A threonine just past the end of a strand is the most distinctive residue of this site, with acidic residues around it and a partly hydrophobic helix face next door. It belongs to a STAS/SEC14 domain-containing protein from Desulfobulbales, possibly shown here as a single domain, and the binder is a 118-residue nanobody. Nothing below comes from a binding experiment: the structures and the effects of substitutions are all computed.

Target: MDVRFDIDKEHKIITGVVSGALHRDVLLNMLAQLRIISSNNTGYNLLFDLRQTSLKSSQMHMYQVIDVLSSIVDLKEQLGDKIAHVAPDSEDRVEHALKIGALANIRGLNYEVFTDRDLAWKWLRE

Starting nanobody: QVQLQESGGGLVQAGGSLRLSCAASGSHHVLIAMGWYRQAPGKEREFVAAIRLLTNPKYADSVKGRFTISRDNAKNTVYLQMNSLKPEDTAVYYCAVSQGRRDDFDYWGQGTQVTVSS

Here is the predicted structure of the unmutated complex.
């Protein structure tokens, strides 16, 4: 289970690539790393690449999603304006991602869901 | 890369009906939104209808109650049932699809002509 970050200084984009089974501990570890990386690279847009993840027993409670989103909101002043979420290419995972996006938007995040990483990258550079 | 092919356009008398289809092919990505736009000669392209995952269809005011959008996700196909057609519905109709969350559409078809005669 890995979270890897790549930093593109030319376009000011932080990319988080997640792989394996999603659960709360993976997300908390990702957020801890993001806090450090975004403090060292302020104002960068975010790309979360979740295409290689699985969501078993994945009634991951929306309360846990809300906690994760609140942590991202706490980082808002050191982040750029845009957050892209690239979902695995299945209808169930896309619908799950769209629900996360809606919750993020309610909390004031400019959060968009994509099924194509190149379209997400294009949007983050606009 | 997604390719779109519209069909079902043609000539119809006012009060008649047409059903447009648009099949998406190429990569088998989940299509978040599908929709229809139209452009009459000398006018800007205008929104007609859209349907996206998890939401109800949206329609332009000028077509509400007359047009119905639907999609078949297994076939990556969107349909536009156009009833009670009027001469002002005459336009080239374009299919559009999105692989992003925004209402911006990423791929467009070449268009199909709908002509409604009085």

Numbering is sequential along each chain, with no antibody scheme, and all substitutions are in the binder. At the start, the backbones of Val30 in CDR1 and Gln99 in CDR3 hydrogen-bond to that threonine, the target's Thr115. The binder's Ile32, Leu53 and Leu54 cover the helix around target Leu98. Each trial is compared with the reference, meaning the best design so far.

Trial 1, Q99Y+R101S, is predicted to bind better. In CDR3, Tyr99 keeps the backbone pairing with target Thr115, adds another hydrogen bond to it, and lies against target Asp116 and Leu119. Arg101 merely rested on target Glu112, whereas Ser101 hydrogen-bonds to it and pairs backbones with target Val113. A small polar side chain plausibly lets the loop settle along the strand, though the two substitutions share the credit. This becomes the reference.

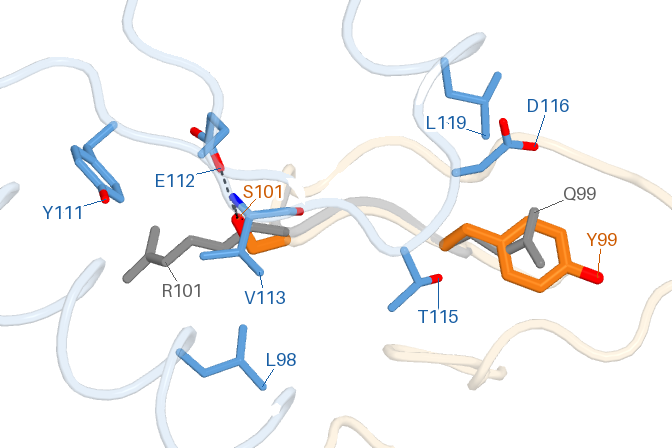
Q99Y+R101S near target Glu112, Val113, Thr115, Asp116 and Leu119, with old side chains gray, new ones orange and target residues blue. The close-ups each come from a single predicted structure, whose polar contacts are dashed; the text goes by what most predictions agree on, which may be fewer bonds.

Trial 2, V30R+Y99N+G100I, is predicted to bind far worse. No reliable pose emerges, so explanations rest on the reference. There, Val30 fits against target Asp89, Ser90 and Val94, Tyr99 covers Asp116 and Leu119, and Gly100 grazes the strand. Lost packing or crowding at position 100 could be responsible.

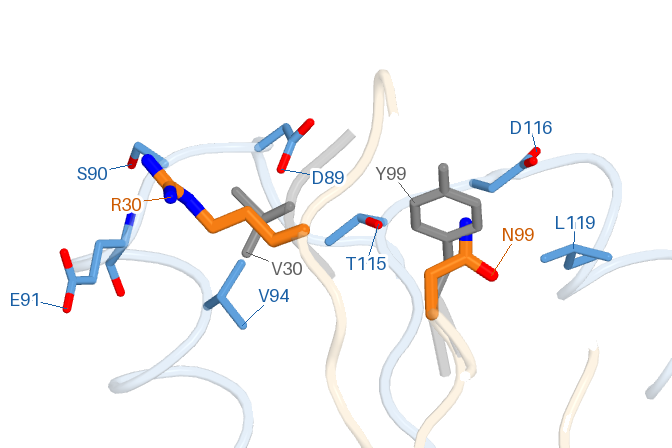
V30R and Y99N among target Asp89, Ser90, Val94, Thr115 and Asp116.

In trial 3, I32L+L53N+D106N is predicted to weaken binding greatly, and the model cannot place the binder with confidence. Ile32 and Leu53 both met target Leu98, while Asp106 in CDR3 touched target Leu119. Reshaping one hydrophobic side chain and making the other polar may spoil the fit to the helix.

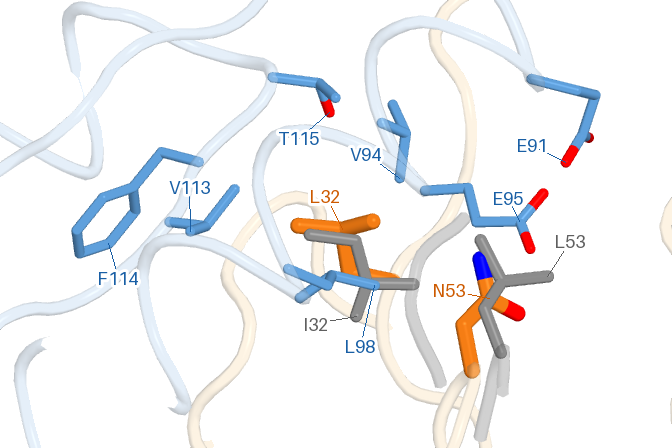
I32L and L53N beside target Val94, Leu98, Val113 and Thr115.

Trial 4, H28R+H29F+V30I, is predicted to strengthen binding. Phe29 gives up the histidine's hydrogen bonds but still lies across target Asp89, Thr115 and Asp116. Ile30 retains the backbone bonds to Asp89 and Thr115 and trades contact with Val94 for Glu91, while Arg28, like His28, only brushes Asp89. Larger nonpolar surfaces in CDR1 may outweigh the lost polar contacts, which include the bond from framework Asn73 to target Glu91. All three are carried forward.

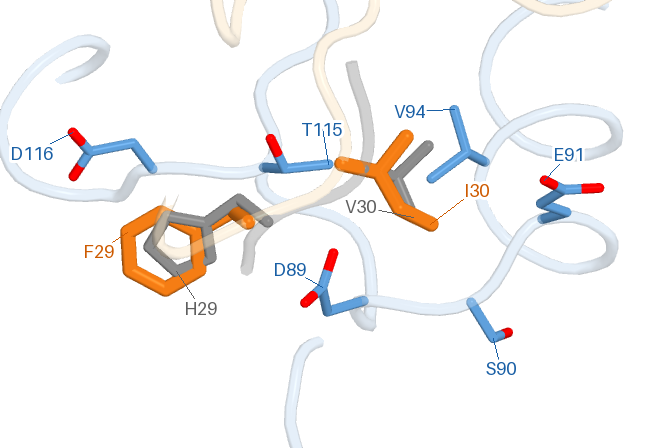
V30I and H29F with target Asp89, Ser90, Glu91, Thr115 and Asp116.

With F29H+Y99Q+S101R, trial 5 is predicted to bind much worse. Restoring these starting residues leaves no dependable pose. It removes the phenyl ring over target Asp89 together with the tyrosine and serine that lined the strand and Thr115, so no single cause stands out.

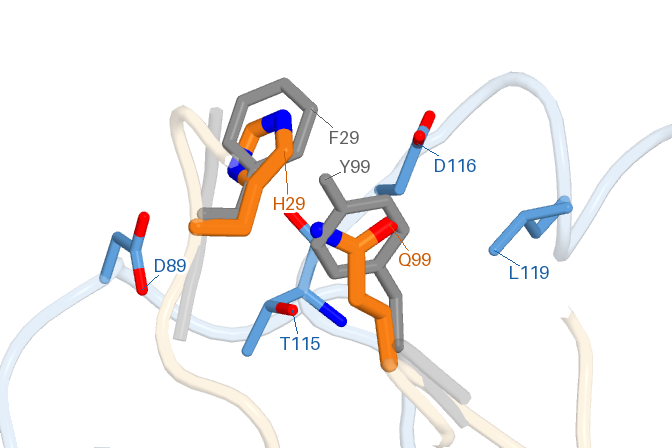
F29H and Y99Q near target Asp89, Thr115, Asp116 and Leu119.

Trial 6, L54G+Y99Q+S101R, is also predicted to bind far worse. Gly54 in CDR2 nearly loses the leucine's contact with target Glu95, and Gln99 keeps only the backbone pairing with Thr115. Arg101 abandons target Glu112 and Val113 for Phe114, Trp123 and a salt bridge with Glu126, while the binder's Arg102 loses its own contacts with the latter two. The new salt bridge apparently cannot replace the hydrogen bonds along the strand.

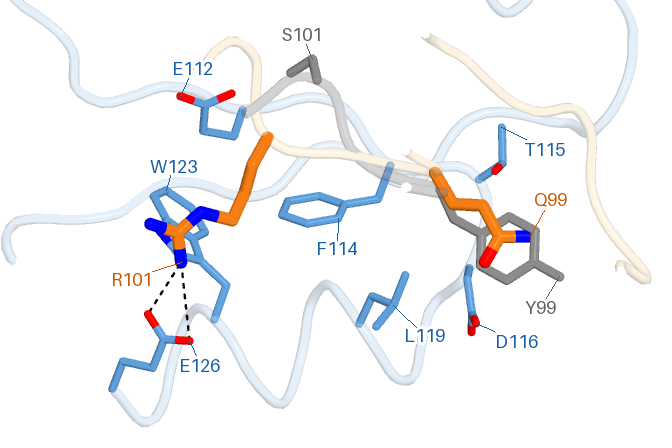
S101R and Y99Q with target Glu112, Phe114, Thr115, Trp123 and Glu126.

For trial 7, F29N+I32Q+G100H, binding is predicted to weaken sharply, and the pose is uncertain. Ile32 had bridged the target's helix and strand, touching Val94, Leu98, Val113, Phe114 and Thr115. Glutamine probably suits that greasy patch poorly, but the ring at 29 and the glycine at 100 disappear too.

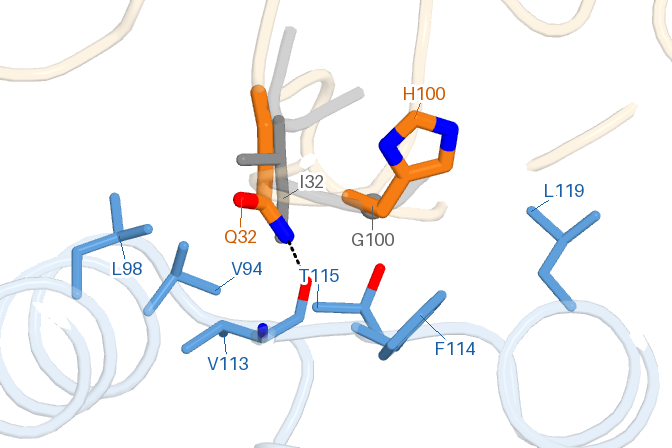
I32Q and G100H beside target Val94, Leu98, Val113, Phe114 and Leu119.

Trial 8, L54G+P57T, is predicted to bind better. Position 54 goes from resting on target Glu95 to hardly reaching it, and neither residue at 57 makes a steady contact. The contacts do not explain the gain. Both substitutions join the reference, which suggests that trial 6 suffered mainly from its CDR3 changes.

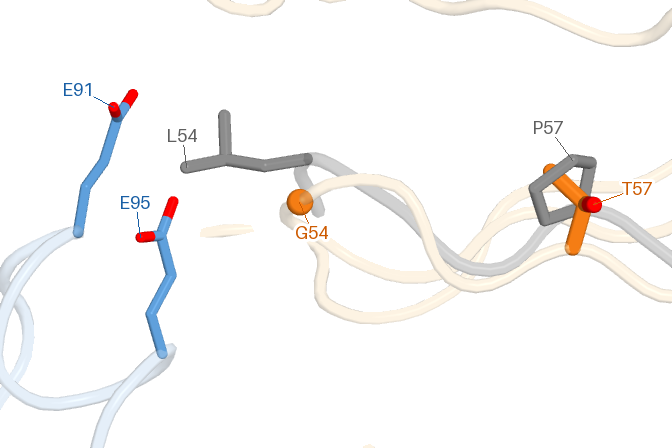
L54G and P57T, with target Glu91 and Glu95.

F29S+Y99L+D103N, trial 9, is predicted to weaken binding substantially. Ser29 hydrogen-bonds to the backbone of target Thr115 but no longer covers Asp89 or Asp116. Leu99 preserves the tyrosine's contacts and adds target Leu119, and position 103 stays clear of the target. The missing ring at 29 is the likeliest cause.

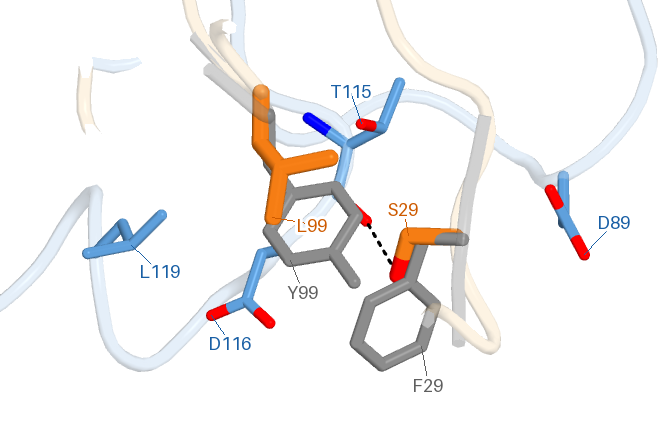
Y99L and F29S near target Asp89, Thr115, Asp116 and Leu119.

Trial 10, F29T+Y99L+S101Y, is predicted to bind far worse, with no trustworthy placement. Both rings near target Thr115 are gone, and a bulky tyrosine may not fit where Ser101 hugged target Glu112 and Val113.

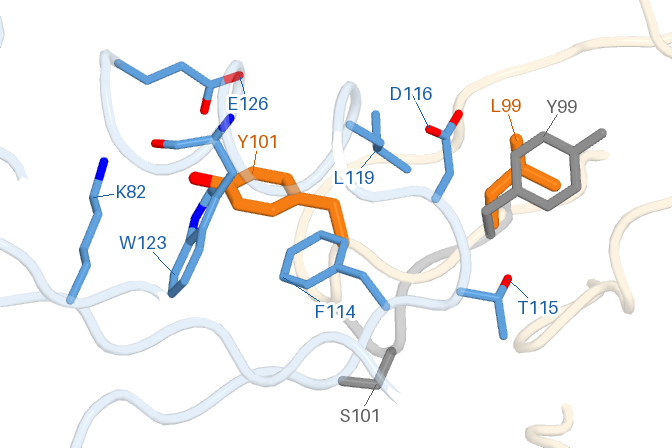
S101Y and Y99L laid onto the earlier design's pose, near target Phe114, Thr115, Leu119 and Trp123.

In trial 11, L53E+Y99V+S101N is predicted to bind much worse, and the complex is again poorly defined. Leu53 sat against target Glu91, Val94 and Glu95, where a glutamate would likely be repelled. The CDR3 substitutions may also disturb the pairing with target Val113 and Thr115.

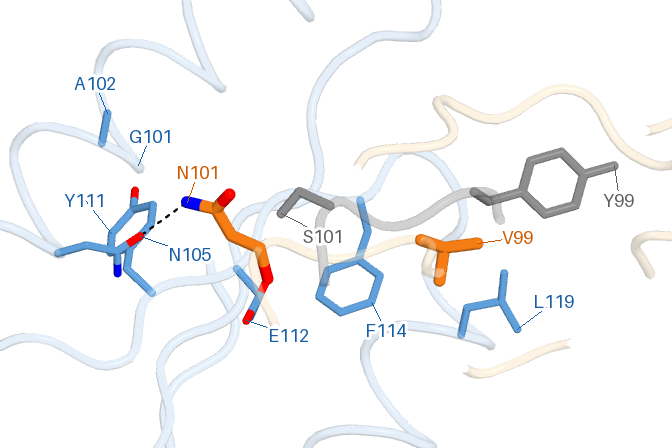
S101N and Y99V with target Tyr111, Glu112, Phe114 and Leu119.

Trial 12, F29G+N56S, is predicted to weaken binding markedly. Gly29 only skims target Asp89 and Thr115, and a new salt bridge from the binder's Arg28 to target Asp116 does not compensate. Position 56 has no steady contact before or after, making this the clearest evidence for Phe29, although glycine could also loosen the loop.

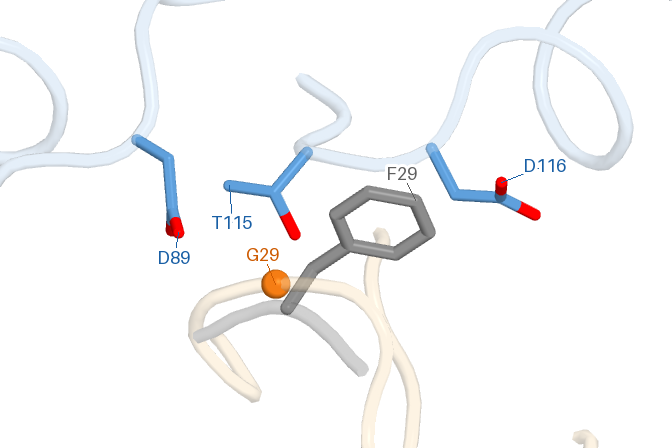
F29G beside target Asp89, Thr115 and Asp116.

Trial 13, A33T+T55G+D103Y, is predicted to strengthen binding. These positions, one in each CDR, make no lasting target contact in either form, so the interface offers no direct explanation. Loop shape or reduced negative charge near an acidic site might contribute. This design becomes the reference.

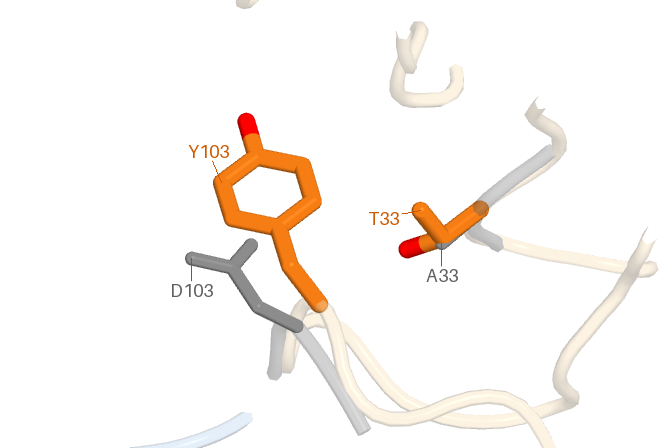
A33T and D103Y, with no target residue close enough to be drawn.

With Y99T+S101L, trial 14 is predicted to bind far worse and yields no convincing pose. Threonine offers less surface than Tyr99 did against target Asp116, and leucine lacks the hydroxyl that suited Ser101 to target Glu112. Either or both could account for the drop.

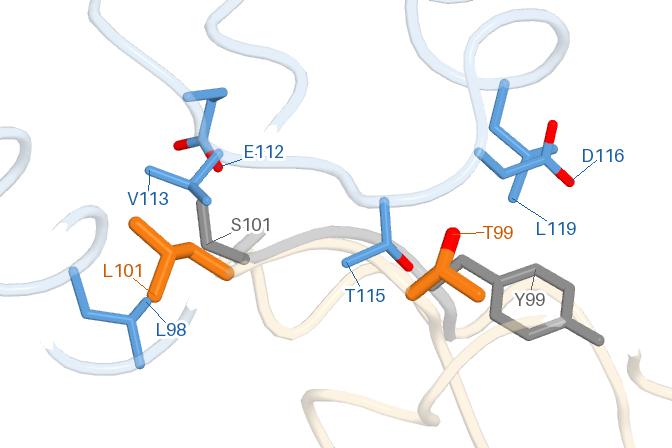
Y99T and S101L near target Glu112, Val113, Thr115 and Asp116.

Trial 15, R28L+G100I+D106V, is predicted to weaken binding severely, leaving the binder's position unresolved. Arg28 only brushed target Asp89, and Asp106 leaned on target Leu119. Gly100 lies between two residues that pair with the target's backbone, so a branched side chain there may obstruct them, consistent with trial 2.

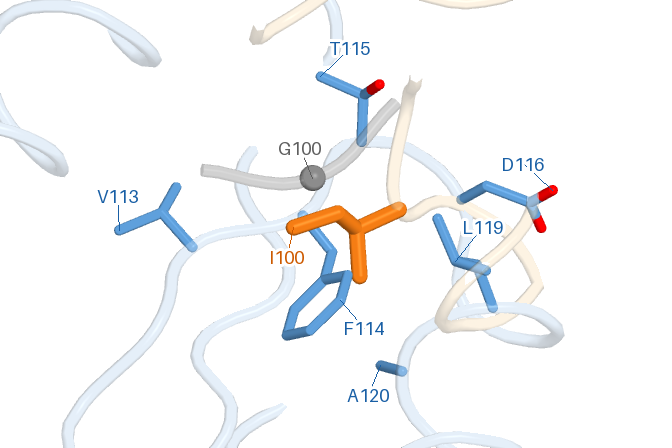
G100I laid onto the earlier design's pose, beside target Val113, Phe114, Thr115 and Leu119.

Trial 16, I30E+L53F, is predicted to bind much worse. Glu30 keeps the backbone hydrogen bonds but brings its charge close to target Asp89 and Glu91, where isoleucine had nestled. Phe53 touches the same helix residues as Leu53, so repulsion at 30 is the more plausible cause.

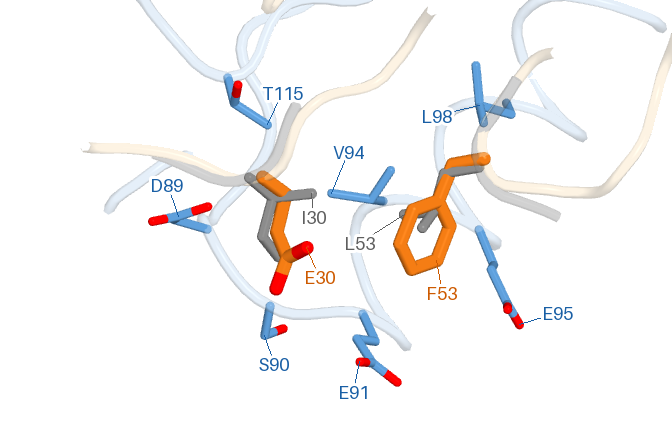
I30E and L53F with target Asp89, Ser90, Glu91, Val94 and Glu95.

The best design overall comes from trial 13 and combines H28R+H29F+V30I+A33T+L54G+T55G+P57T+Q99Y+R101S+D103Y. It is predicted to bind far better than the start, with a confidently modelled interface.

Final nanobody: QVQLQESGGGLVQAGGSLRLSCAASGSRFILITMGWYRQAPGKEREFVAAIRLGGNTKYADSVKGRFTISRDNAKNTVYLQMNSLKPEDTAVYYCAVSYGSRYDFDYWGQGTQVTVSS

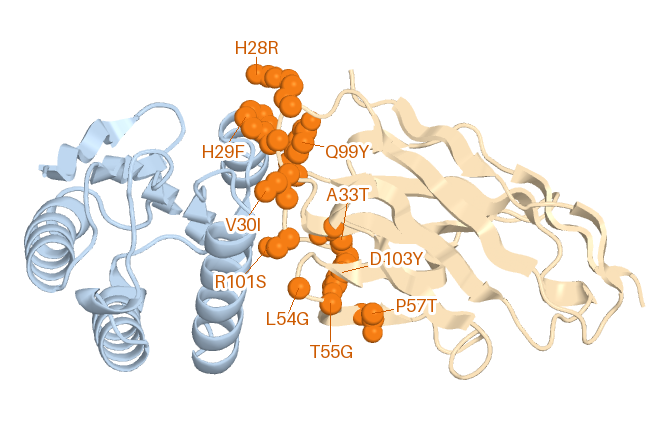
The whole final complex, with the target pale blue, the binder pale orange and side chains that differ from the start as orange spheres.

For this target, the predictions favor a CDR3 that pairs backbones with the target's Val113 and Thr115, using tyrosine at 99, glycine at 100 and a small, hydrogen-bonding serine at 101. In CDR1 they favor phenylalanine at 29 over target Asp89, Thr115 and Asp116, and isoleucines at 30 and 32, the latter filling the hydrophobic patch between helix and strand. Leu53 supplies nonpolar contact with the helix, while the binder's Arg102 and Asp106 meet target Trp123 and Leu119.

The predictions argue against small or polar residues at 29, added bulk at 100 or 101, polar replacements at 32 or 53, and especially acidic side chains facing target Asp89, Glu91 and Glu95. Because every trial changes several residues, these preferences are inferred from combinations.